# Minibinder edits against replication-associated recombination protein A

The target is bacterial replication-associated recombination protein A.

Target sequence: MATRIPLAERMRPRNIVGYVGQEHIVGEGAVLRNALEQNNIPSMILWGPPGVGKTTLALLMAKALDRPFFSLSAIQSGVKDIREVIEKADQLQKFNQEQPILFIDEIHRFSKSQQDSLLGAVERGLVTLIGATTENPSFEVISALLSRCQVYVLKHLTEEELIGIVNSAISEDEFLKKRENRSSGI

Starting minibinder: LAALYQFLGQLKGIVRLYQRELRDAAPDDPYRAQYREPIRINKKNILHTRRDIREEIRRQRRGGHR

In silico complex, binder last:
Amino acid sequence: MATRIPLAERMRPRNIVGYVGQEHIVGEGAVLRNALEQNNIPSMILWGPPGVGKTTLALLMAKALDRPFFSLSAIQSGVKDIREVIEKADQLQKFNQEQPILFIDEIHRFSKSQQDSLLGAVERGLVTLIGATTENPSFEVISALLSRCQVYVLKHLTEEELIGIVNSAISEDEFLKKRENRSSGI
Amino acid sequence: LAALYQFLGQLKGIVRLYQRELRDAAPDDPYRAQYREPIRINKKNILHTRRDIREEIRRQRRGGHR
Repeated sequence: MATRIPLAERMRPRNIVGYVGQEHIVGEGAVLRNALEQNNIPSMILWGPPGVGKTTLALLMAKALDRPFFSLSAIQSGVKDIREVIEKADQLQKFNQEQPILFIDEIHRFSKSQQDSLLGAVERGLVTLIGATTENPSFEVISALLSRCQVYVLKHLTEEELIGIVNSAISEDEFLKKRENRSSGI
Repeated sequence: LAALYQFLGQLKGIVRLYQRELRDAAPDDPYRAQYREPIRINKKNILHTRRDIREEIRRQRRGGHR
């Protein structure tokens, strides 16, 4: 029958296996794949070009581990937003909930002060940090935070992988954004 | 302690991965230069993690005796 977003959820792929691309780190036998299977991922930096699915990979890892997922964009977030997320993680610890995964998009845009705030949460075991960046983390991530992270290089996707991702994003955007944003305008 | 050894093993795996990628890369592979940085960074973190392991072992020995 005709498929919609709800049907796709019922047919969702197993954990990381359905993720498109990056087989060198998430393929069978790869380091990050083994870490997920052992229910033990470290804080990490995903260094790669835009459009390779860094956010999707982080979300899939959180789903595979059944852990809360918090997301911040460095462009739209300040120190207050970081402190609020850390406070939420601290409350989860008080209820003995799973340690959340905190995804920071464009982490290279965070100041040293913002990164120091993240370092404290990582050292206290309040969050597992997944930072995404297009820039060299040696220059953009403070040394103390980087020493708590594993660094992975993500590759450009193949033309076939890109076409598939773009077609899925276009269909999803047209369905959701067109219906929601335009109806509220006038 | 066990978490530190696990972290160390994962770092070694990442270093081996990108050493292989660099070795096997075609001359015109756009990622050749980029592979060198995760090798360098993760090797540095191996050293940091080994230091953390030594400190944790020393801390546990002070807690026991000797």

None of these binders has been made or assayed, so every structure and every effect on binding is a computed prediction.

## Contacts near target Gln150 to His156

Round 1 changes binder Tyr31 to Leu and Gln34 to Met, and predicted binding stays about level. Tyr31 lies against target Lys155 and hydrogen-bonds to His156, whereas Leu holds no lasting contact. Binder Tyr35 also loses its hydrogen bond to Lys155. Met34, like Gln, rests on target Trp47 and Val153. The lost bonds may be worth little, or Met may offset them. The starting design remains the incumbent.

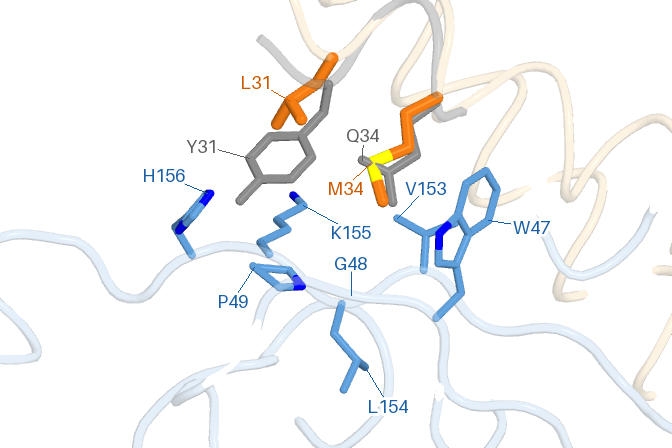
Tyr31 to Leu and Gln34 to Met near target Trp47, Val153, Lys155 and His156, with old side chains gray, new ones orange and target residues blue. Only one of the repeated predictions is pictured each time, with dashes for its possible hydrogen bonds; the text goes by what most predictions agree on, which may be fewer bonds.

In round 2, binder Gln10 to Leu comes out far behind in the prediction. Gln10, on the first helix, hydrogen-bonds to target Gln150, which a leucine side chain cannot do. The variant has no reliable modelled placement on the target, so the importance of that bond is an inference.

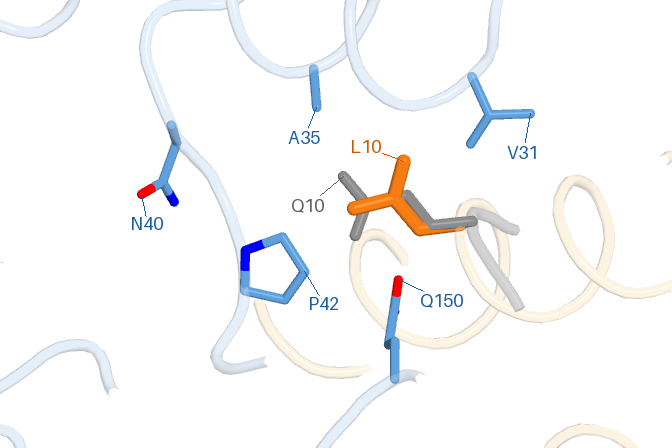
Gln10 to Leu, with target Val31, Pro42 and Gln150.

Round 3 combines binder Glu21 to Asp with Gln34 to Glu and ranks far worse. Again the complex cannot be modelled with confidence. The shorter Asp might strain Glu21's salt bridge to target Lys155, while Glu34 would bring a charge against nonpolar Trp47 and Val153. Either could be responsible.

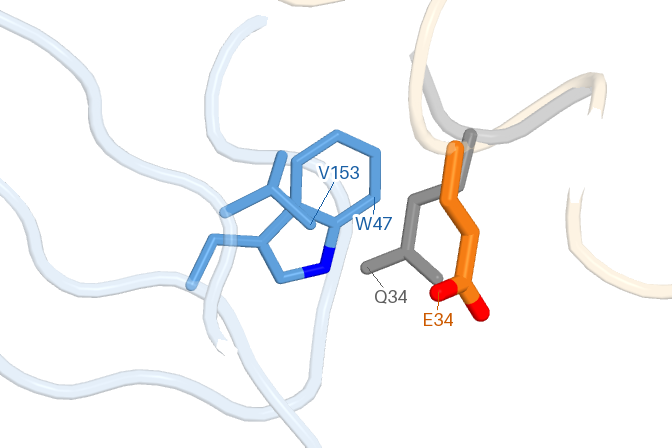
Gln34 to Glu beside target Trp47 and Val153, with the variant laid onto the earlier design's pose.

Round 4, binder Ile14 to Val with Gln34 to Leu, is predicted to boost binding. Val14 keeps Ile's contact with target Tyr152 but no longer reaches Gln150. Leu34 covers Trp47 and Val153 as Gln did, and binder Asn42 gains packing against target Val151. A hydrocarbon side chain plausibly suits the Trp47 patch better than an amide, although neither edit is tested alone. Both enter the incumbent.

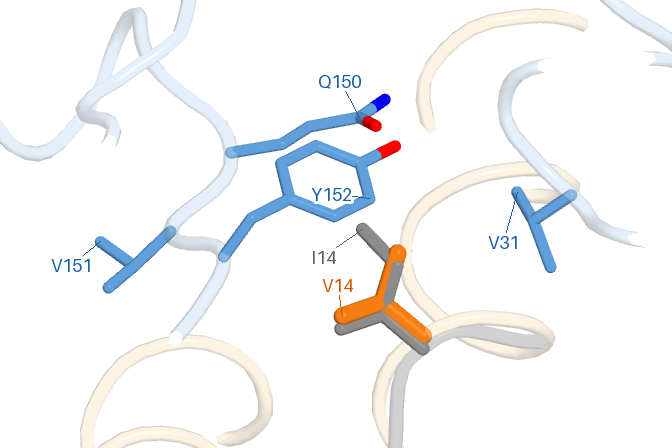
Ile14 to Val, with target Val31, Gln150 and Tyr152.

In round 5, binder Pro38 to Ala comes out ahead in the prediction. Pro38, within the second helix, sits on target Val153, while Ala only grazes Trp47, Val151 and Val153. Binder Tyr31 and Tyr35 now reach Val153, though Tyr31 gives up its packing on His156. Alanine restores a backbone NH and favors a regular helix, and its small size may let its neighbors settle closer. Ala38 is carried forward.

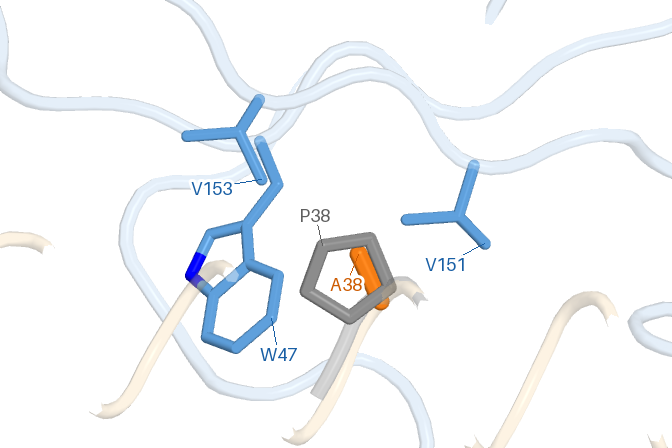
Pro38 to Ala, with target Trp47, Val151 and Val153.

Round 6 changes binder Tyr31 to Gln, which is predicted to be harmless. The ring's contacts with target Val153, Lys155 and His156 give way to a hydrogen bond with the backbone of Leu154. That exchange appears roughly even, and the incumbent keeps Tyr.

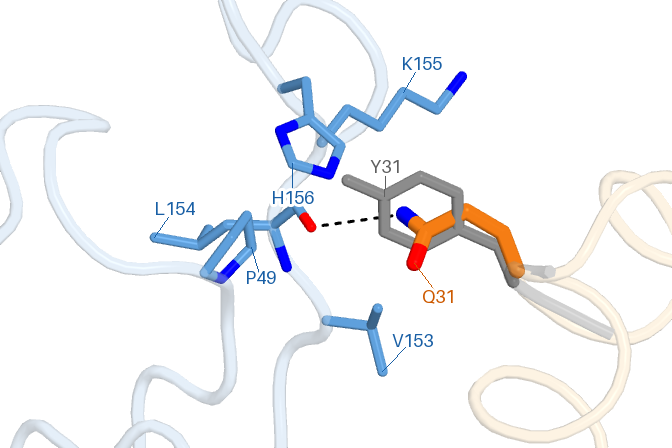
Tyr31 to Gln, with target Val153, Leu154, Lys155 and His156.

Binder Tyr31 to Asn, in round 7, ranks about the same as the incumbent. The short amide keeps none of the tyrosine's contacts and makes no persistent new one. Together with the Leu and Gln variants, this suggests that position 31 contributes little, however well connected Tyr looks. Tyr stays.

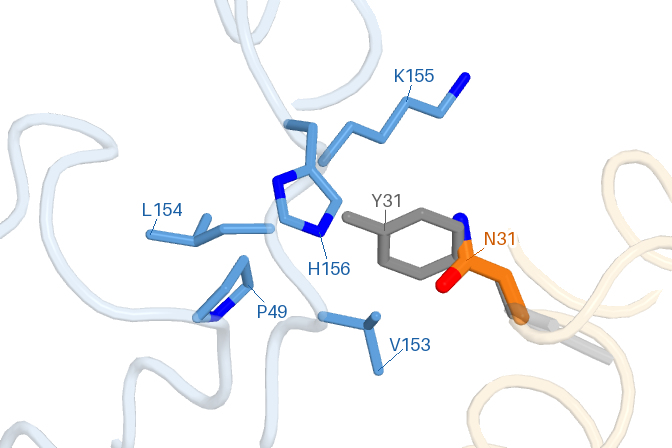
Tyr31 to Asn, with target Val153, Lys155 and His156.

## The second helix near target Leu146

In round 8, binder Asn45 to Tyr is expected to hurt. Asn45 touches target Ser147 and hydrogen-bonds to the backbone at Leu146 and Cys149. Tyr instead lies over Leu146 and Ser147 and bonds to Ser143, while binder Ile41 gains contact with target Pro137 and Ser138. The added surface apparently cannot replace a compact amide matched to the target's main chain.

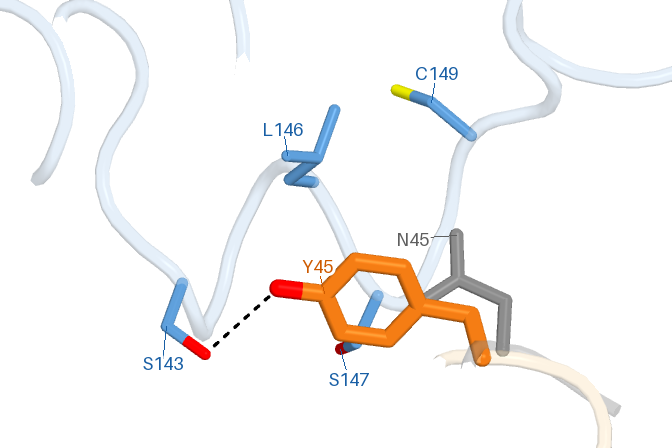
Asn45 to Tyr, with target Ser143, Leu146, Ser147 and Cys149.

## The first helix near target Tyr152

Round 9 takes binder Val14 to Tyr and is predicted to diminish binding sharply. Val touches only target Tyr152. The ring also reaches Val31 and Gln150, and hydrogen-bonds to Tyr152 and the Leu32 backbone. Binder Gln10 gains contact with target Val31, while binder Glu37 loses a hydrogen bond to target Asn136. These contacts do not readily explain the drop; a site that accepts Ile and Val may be too cramped for Tyr.

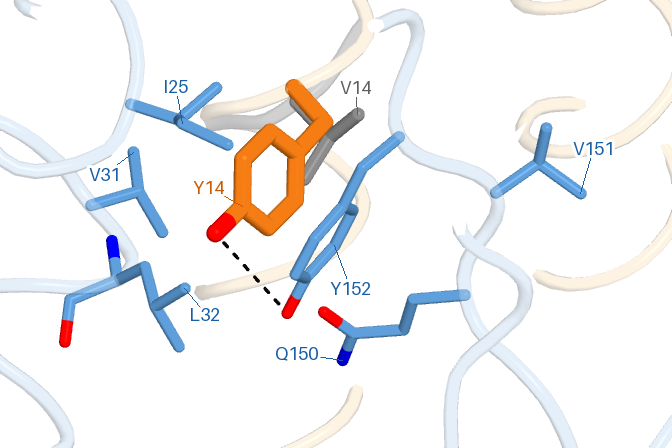
Val14 to Tyr, with target Val31, Leu32, Gln150 and Tyr152.

With binder Tyr18 to Phe in round 10, the prediction hardly moves. Phe loses the hydroxyl's hydrogen bond to the target Val153 backbone but still rests against His24, Tyr152 and Val153. Binder Ile41 picks up contact with target Ser138. The hydroxyl seems dispensable while the ring remains, and the incumbent retains Tyr.

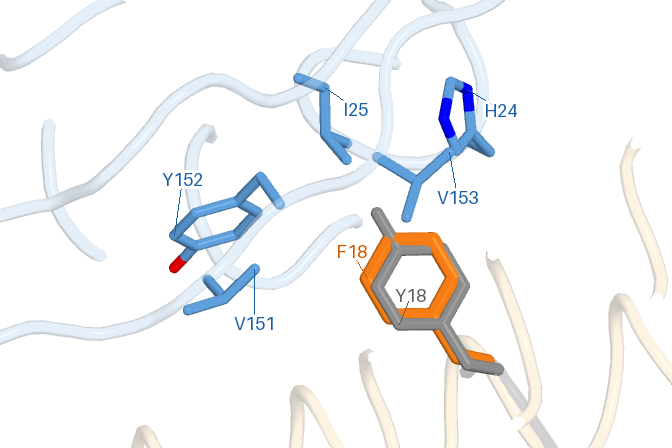
Tyr18 to Phe, with target His24, Tyr152 and Val153.

## The second helix over target Trp47 and Val151

Round 11 pairs binder Leu34 to Thr with Ile41 to Asn and falls far behind in the prediction. Thr still meets target Trp47 and Val153, but Asn41 trades Ile's packing on Leu146 and Val151 for a hydrogen bond to Ser138. Binder Phe7 loses contact with target Arg148 and Cys149, and binder Glu37 loses its bond to Asn136. Lost hydrophobic burial is a likely cause, though the effect cannot be divided between the edits.

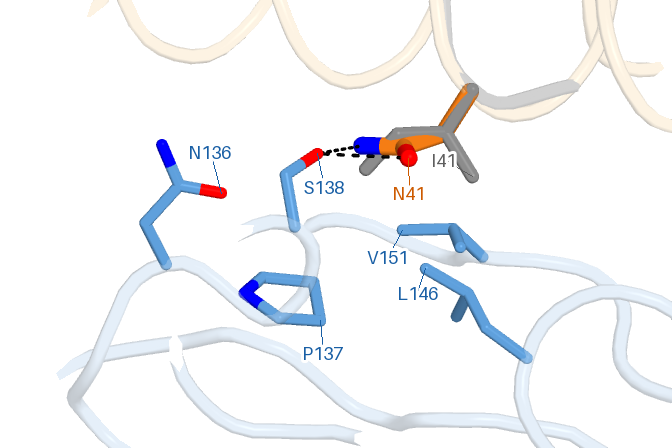
Ile41 to Asn, with target Ser138, Leu146 and Val151.

## The start of the first helix

In round 12, binder Gln6 to Asn leaves the ranking essentially unchanged. Gln6 hydrogen-bonds to target Gln38 and Asn40, which the shorter Asn scarcely reaches. Such bonds may gain little over bonds to water. Gln6 is retained.

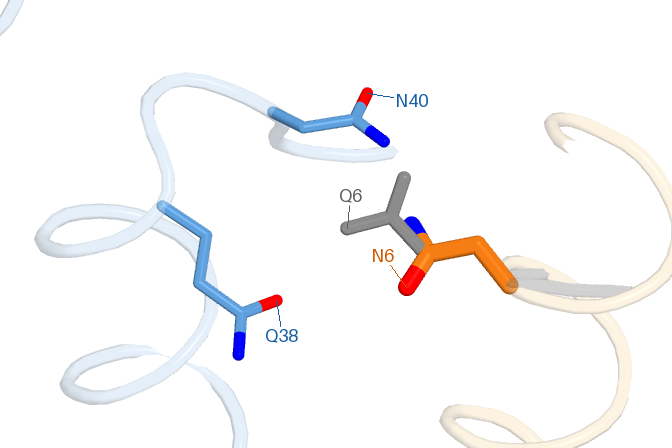
Gln6 to Asn, with target Gln38 and Asn40.

Round 13, binder Phe7 to Ala with Leu17 to Tyr, is predicted to be harmful. Phe7 nestles against target Pro42, Arg148, Cys149 and Gln150, and its backbone hydrogen-bonds to Gln150. Ala merely brushes Gln150. Tyr17 meets target His24 as Leu did, and binder Gln10 gains contact with target Val31. Removing the Phe ring is the likelier cause, but it is not isolated.

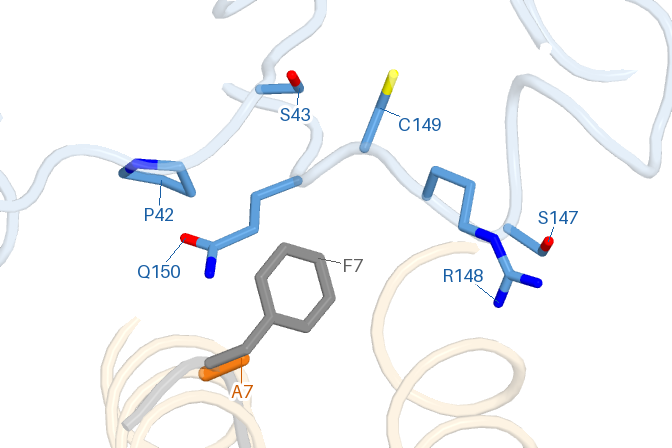
Phe7 to Ala, with target Pro42, Arg148, Cys149 and Gln150.

## Both helices along target Cys149 to Val153

Round 14 changes binder Gln10 to Asn and Asn45 to Lys, and is expected to hurt considerably. Asn10 loses Gln's packing on target Pro42 and its hydrogen bond to Gln150. Lys45 lies along Ser147 and Cys149 without Asn's bonds to the backbone. Binder Gln6 also loses its bond to target Asn40, and binder Phe7 its contacts with Arg148 and Cys149. Both edited positions proved sensitive in rounds 2 and 8, so both may contribute.

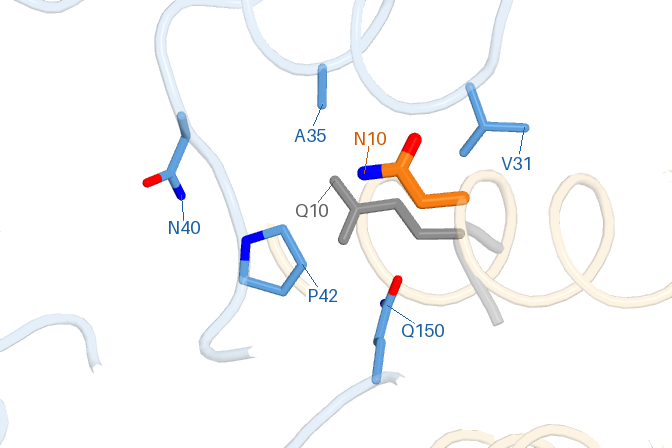
Gln10 to Asn, with target Val31, Ala35, Pro42 and Gln150.

In round 15, binder Ala38 to Ile ranks much worse. Ile presses on target Trp47, Val151 and Val153, which Ala only skims, but binder Tyr35 loses its contact with Val153. A bulky, branched side chain may hold the helix away from the target, consistent with Ala also outranking Pro.

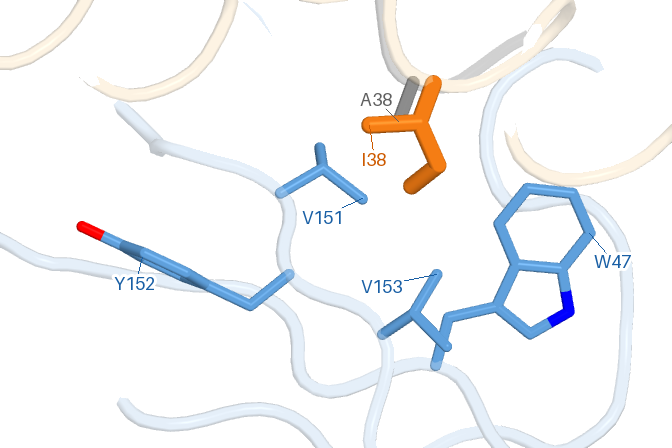
Ala38 to Ile, with target Trp47, Val151 and Val153.

## The complete interface

The best design is the incumbent from round 5, carrying Ile14 to Val, Gln34 to Leu and Pro38 to Ala. It comes out far ahead of the start in the prediction, with a confidently modelled interface.

Final minibinder: LAALYQFLGQLKGVVRLYQRELRDAAPDDPYRALYREAIRINKKNILHTRRDIREEIRRQRRGGHR

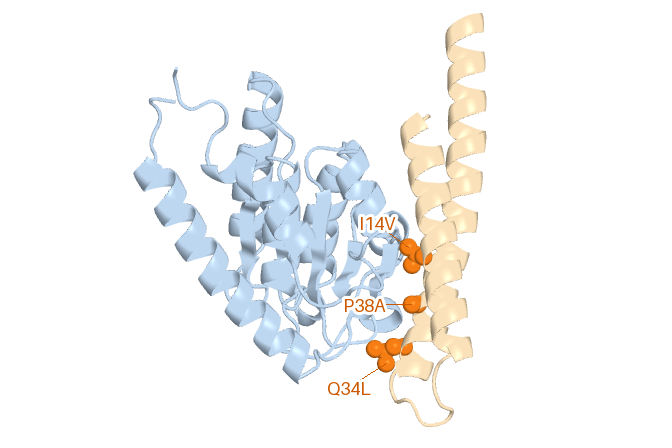
The whole final complex, with the target pale blue, the binder pale orange and the side chains that differ from the start as orange spheres.

The predictions favor two helices fitted closely around the target strand from Gln150 to Leu154. Single edits support binder Gln10 for hydrogen bonding to target Gln150, Asn45 for bonding to the Leu146 and Cys149 backbone, a small Ala at 38 and a compact aliphatic residue at 14. Paired edits suggest, less firmly, an aromatic residue at binder position 7, Leu at 34 over target Trp47, Ile at 41 over Leu146 and Val151, and Glu21 opposite Lys155.

Binder position 31 tolerates varied side chains, position 6 accepts Asn, and position 18 accepts Phe. The predictions disfavor bulk at binder positions 14 and 38 even when it adds contacts, replacement of the amides at 10 and 45, and probably charged or small polar residues at 34 and 41.